# A minibinder against the strands of a DUF6917 protein

Let's begin with a glutamate. It sits on a strand of our target, a DUF6917 domain-containing protein from Cloacibacillus, and brings a negative charge to a site it shares with several hydrophobic side chains. Facing it is a 64-residue minibinder. Every complex we discuss is a computed model, and every effect on binding is predicted from those models rather than measured.

Here is the target: MILKFNRDIFYAKRDAEGEVIVVLDGKRDDRRLKIETHYARSLKKYDIHEVIVTDESDVELGGEVNKIGYICFFEVSQGGHIILGDGLYIAGDLIGRVVGFDDIHMPNHMNIIVQSQDRRSAKERGIMLGDKVSIGFIRGNS

And here is the starting binder: MTPLELVLEFVAGGYSVQVSVRDGRLRIIAQRRNPDSDRYLHHYFVFEGDRLIRAKEIESDAGF

Our glutamate is target E75. At the outset it forms salt bridges with binder R27 and R54 and a hydrogen bond with binder Y44. The binder's fourth strand runs past target I48 and F73, and its tail reaches target R31 and Y70. At each step we mutate the best design so far, which I'll call the template, and compare the result with it.

## The fourth strand and the first

We start with E59->Q, and predicted binding is essentially unchanged. This fourth-strand residue hydrogen bonds to target N108 through its backbone, which glutamine does just as glutamate did. The charge seems to matter little here, and the template keeps E59.

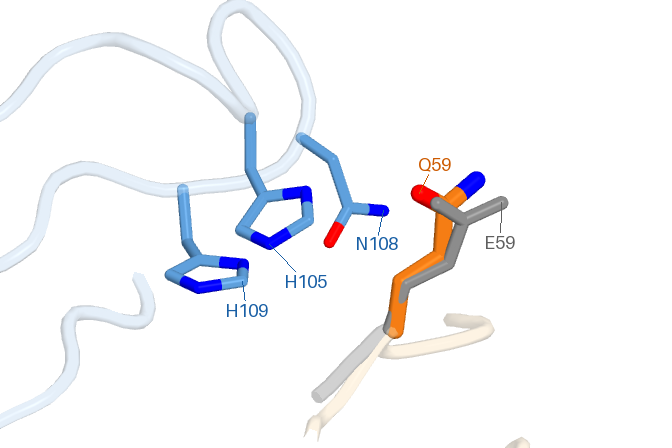
Binder E59->Q near target H105, N108 and H109, with the old side chain in gray, the new one in orange and target residues in blue. Only one of the repeated predictions is pictured each time, with dashes for its possible hydrogen bonds; a bond that most other predictions lack is treated as absent in the text.

On the same strand, R54->Y is predicted to impair binding. Arginine lies against target Y46 and pairs with E75, while tyrosine does neither and only grazes target I48. Binder Y44 also stops packing against E75. Losing the charge pair plausibly costs more than new contacts between binder K56 and target N108 repay, so R54 stays.

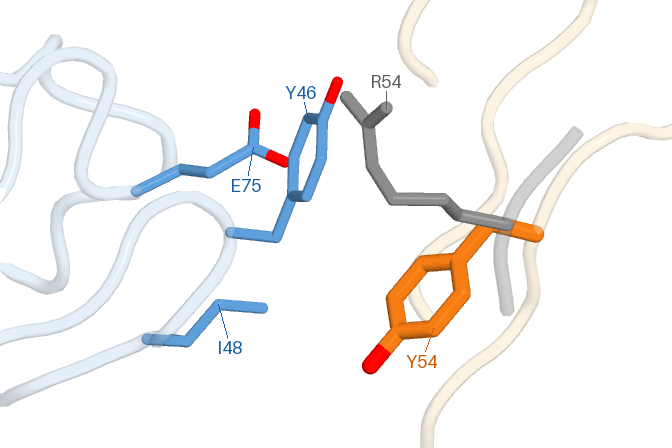
Binder R54->Y beside target Y46, I48 and E75.

Over on the first strand, Q18->V is expected to help. Both side chains only brush target L129, so the contacts don't explain the gain. Valine's preference for strands may steady the binder. V18 enters the template.

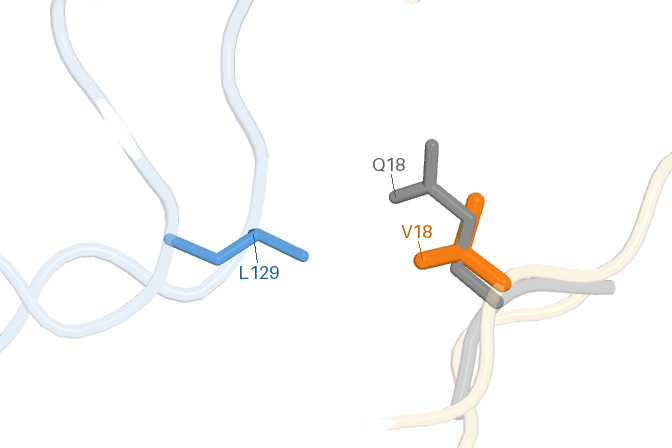
Binder Q18->V with target L129.

The next step combines E57->Q, I58->R, E59->R and A62->T, and is predicted to impair binding severely. In the template, I58 nestles against target I48, F73 and H109, the backbone of E57 bonds to target N108, and A62 rests on target Y70. The mutant cannot be placed reliably, so we have no new contacts to read. A charge in a largely hydrophobic spot makes R58 a suspect, but these mutations aren't separated. We keep none.

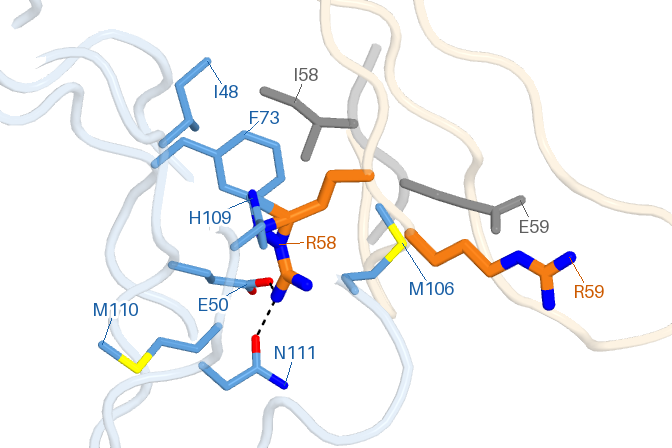
Binder I58->R and E59->R, with target residues including I48, E50, F73 and H109.

## Around target I21, V22 and E75

Taken alone, I58->F is predicted to improve binding. The ring keeps isoleucine's contacts with target I48 and F73, gives up H109, and reaches I21 and V22. Binder H42 now meets target V22 as well. The larger side chain probably covers this hydrophobic patch more fully, and we carry F58 forward.

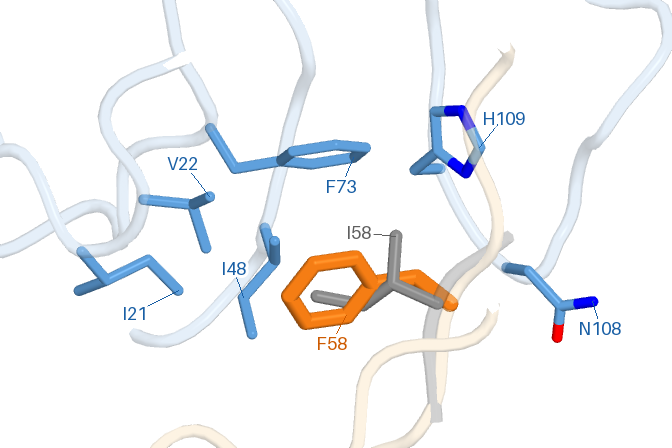
Binder I58->F among target I21, V22, I48, F73 and H109.

With R22->L, on the first strand, predicted binding hardly moves. Leucine still lies against target E19, but loses arginine's salt bridge to it and the contact with target G130. Binder R27 also loses its bridge to E19, while binder R39 gains a hydrogen bond to target H105. Charge pairing with E19 therefore looks dispensable. The template stays as it is.

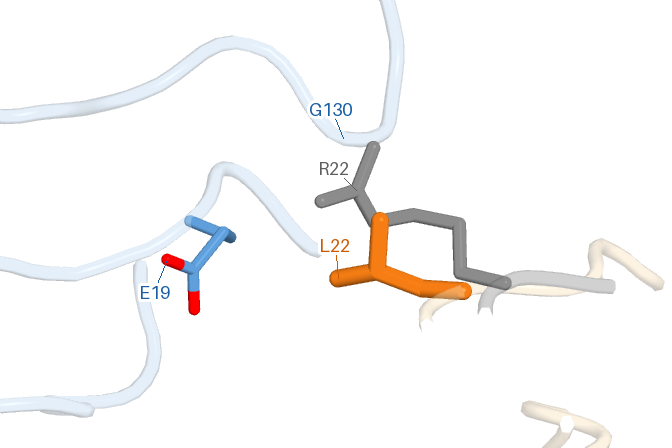
Binder R22->L next to target E19 and G130.

On the third strand, Y44->A is expected to hurt. Tyrosine suits both kinds of chemistry here, laying its ring against target I21 and I48 while hydrogen bonding to E75. Alanine manages only a faint touch on I48. Binder R27 and I29 pick up contact with I21, apparently too little to compensate, and we retain Y44.

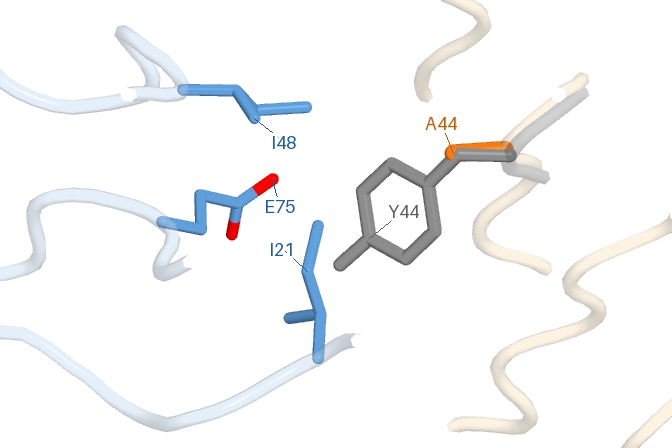
Binder Y44->A facing target I21, I48 and E75.

Now R54->S, which is predicted to impair binding. Serine is too short to hold any lasting contact, so the packing on target Y46 and the salt bridge to E75 both disappear. A large aromatic and a small polar residue have each fallen short, suggesting that this position benefits from arginine's combination of reach and charge. R54 remains.

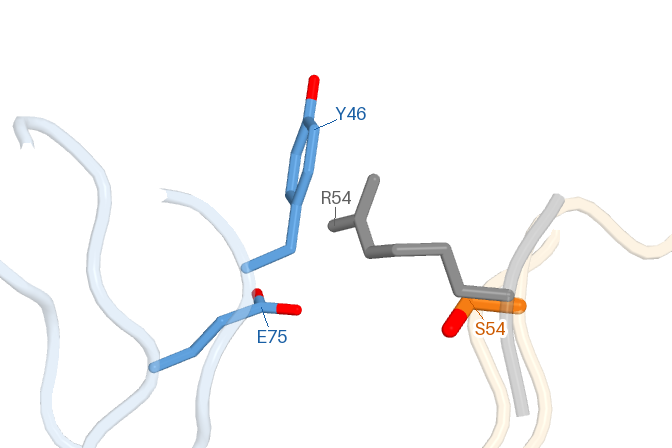
Binder R54->S with target Y46 and E75.

For F58->Q, the prediction is a large loss of binding. Of the target patch formed by I21, V22, I48 and F73, glutamine holds on to F73 alone, and binder H42 shifts from V22 to F73. Binder S60 gains a hydrogen bond to target E50, and binder K56 switches its bond from the backbone of target Y46 to that of N108. These polar contacts seem a poor substitute for burying the patch, so we keep F58.

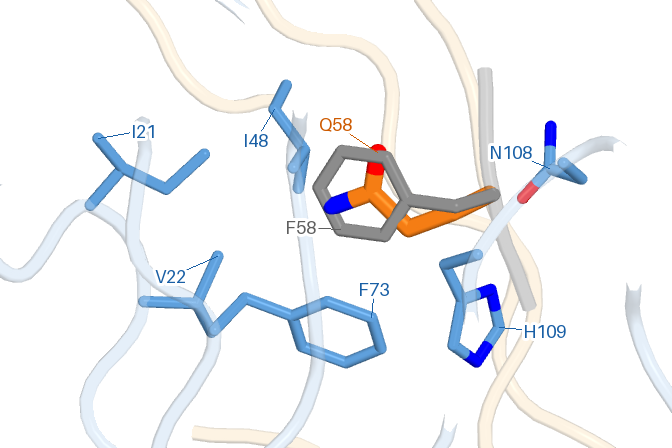
Binder F58->Q opposite target I21, V22, I48 and F73.

## Toward target H109, L129 and H105

Back on the fourth strand, E59->L is expected to help. In this template glutamate only skims target F73 and H109, and leucine does the same. The differences lie elsewhere: binder V18 settles against target L129, and binder K56 trades its bond to the backbone of target Y46 for packing and a hydrogen bond at N108. The benefit may therefore be indirect. L59 joins the template.

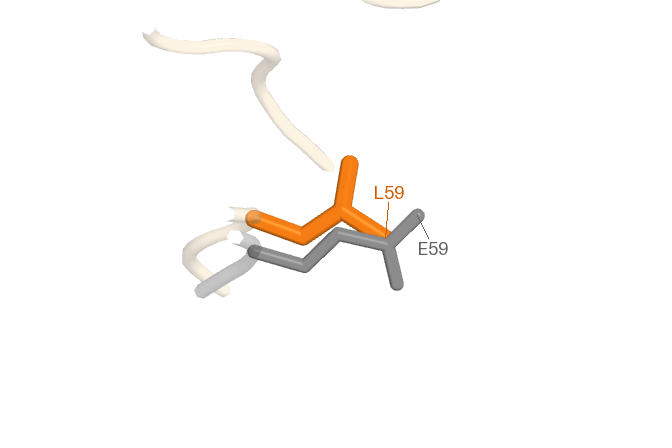
Binder E59->L, with no target residue near enough to be drawn.

I29->V, on the second strand, leaves predicted binding about where it was. Isoleucine sits against target I21 and V22, whereas valine, one carbon smaller, scarcely reaches them. Close packing from this position seems optional, but the template retains I29.

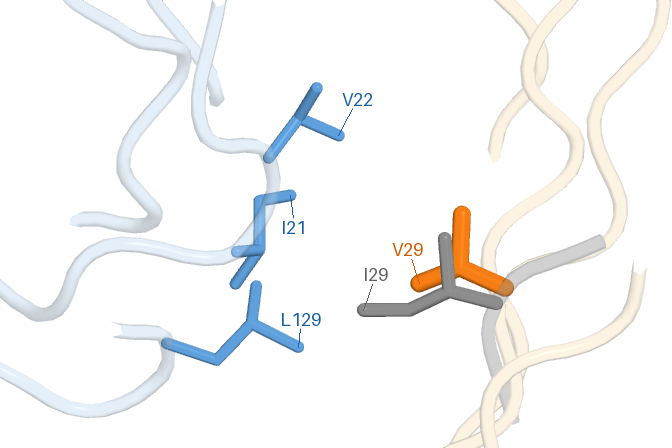
Binder I29->V near target I21, V22 and L129.

On the third strand, R39->L is expected to hurt badly. Arginine makes only glancing contact with target H105, and leucine has no stable partner, so the contacts don't account for an effect this large. Perhaps arginine supports the binder's own structure. It stays.

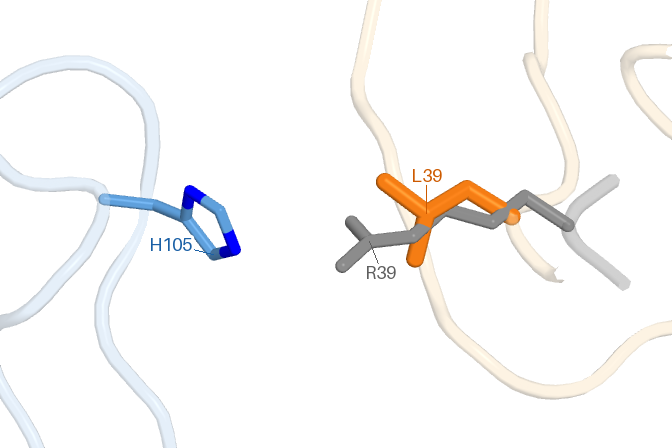
Binder R39->L with target H105.

## Across the binder's sheet

Together, R25->K, Y44->V, R54->Q and A62->G are predicted to impair binding greatly. No trustworthy arrangement of the complex emerges. In the template, R25 just brushes target Y46, A62 lies against target L24 and Y70, and both Y44 and R54 engage target E75. Losing those last two fits what the single mutations showed, though we can't apportion the damage. The template is unchanged.

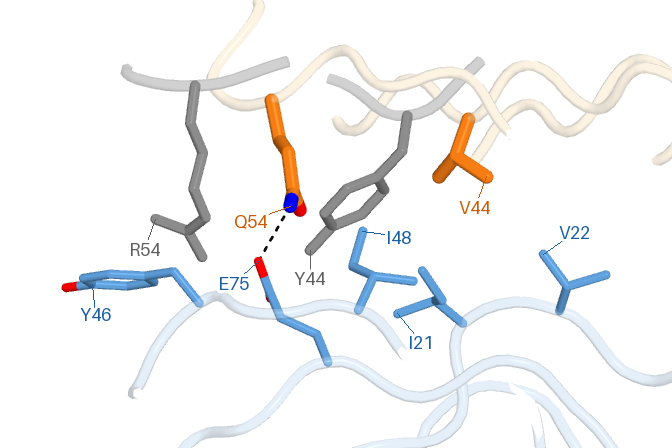
Binder Y44->V and R54->Q, with target I21, V22, Y46, I48 and E75.

Another step combines R22->L, I29->V, H42->F and L59->E, and is predicted to improve binding. L22 packs against target E19 in place of a salt bridge, V29 keeps target V22 but loses I21, and the restored E59 touches the target only lightly. On the third strand, F42 spans target V22 and F73, where histidine packed against V22 alone.

Elsewhere, binder R39 and S60 gain hydrogen bonds to target H105 and E50 respectively, although R39 also approaches the like charge of target R31. Binder R27 loses its bridge to E19, and binder K56 and E57 lose contacts with target N108. Extra hydrophobic cover from F42 is an appealing explanation, but that mutation is never tested alone. All four pass into the template.

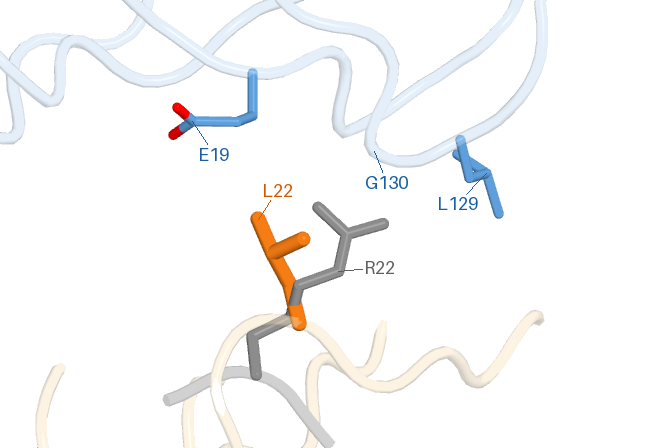
Binder R22->L beside target E19, L129 and G130.

On the first strand, S20->N makes no appreciable difference to predicted binding. Serine and asparagine both rest against target L129, whose side chain offers neither a hydrogen bond. We stay with S20.

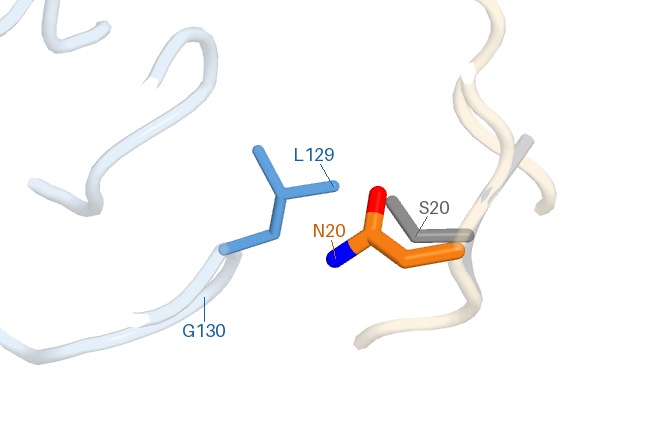
Binder S20->N near target L129 and G130.

The combination of L22->Y, R39->K, K56->E and F58->Q is expected to hurt a great deal. Y22 preserves the contact with target E19, but K39 loses the hydrogen bond to target H105, and E56 hardly reaches target I48. Q58 leaves the hydrophobic patch for target N108 and H109. Since F58->Q was very costly alone, it probably contributes here, though the others may too. We discard the set.

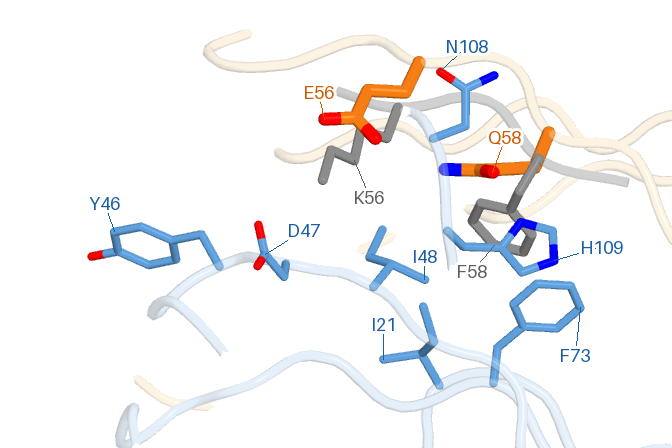
Binder F58->Q and K56->E, with target residues including I21, I48, F73, N108 and H109.

## The interface as a whole

The best design overall carries Q18->V, R22->L, I29->V, H42->F and I58->F, with position 59 back at its original glutamate. It is predicted to bind far better than the starting binder, and its interface is modelled with confidence.

Here is its sequence: MTPLELVLEFVAGGYSVVVSVLDGRLRIVAQRRNPDSDRYLFHYFVFEGDRLIRAKEFESDAGF

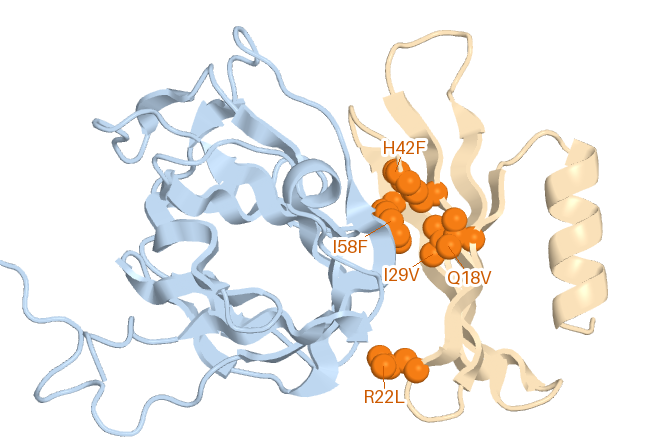
The final complex, with the target in pale blue, the binder in pale orange and side chains that differ from the start as orange spheres.

So what does this target want? The predictions favor hydrophobic cover over its I21, V22, I48 and F73, supplied by phenylalanine at binder position 58 and, less certainly, at 42. Around target E75, they favor a tyrosine at binder position 44 that both packs and hydrogen bonds, and a long, positive arginine at 54, with binder R27 also pairing with that glutamate. They also prefer arginine at binder position 39 and valine at 18, for reasons the contacts leave unclear.

Binder positions 20, 22, 29 and 59 appear more forgiving. What the predictions tell us to avoid is a polar side chain at 58, a tiny one at 44, leucine at 39, or giving up the charge at 54 that faces the glutamate we began with.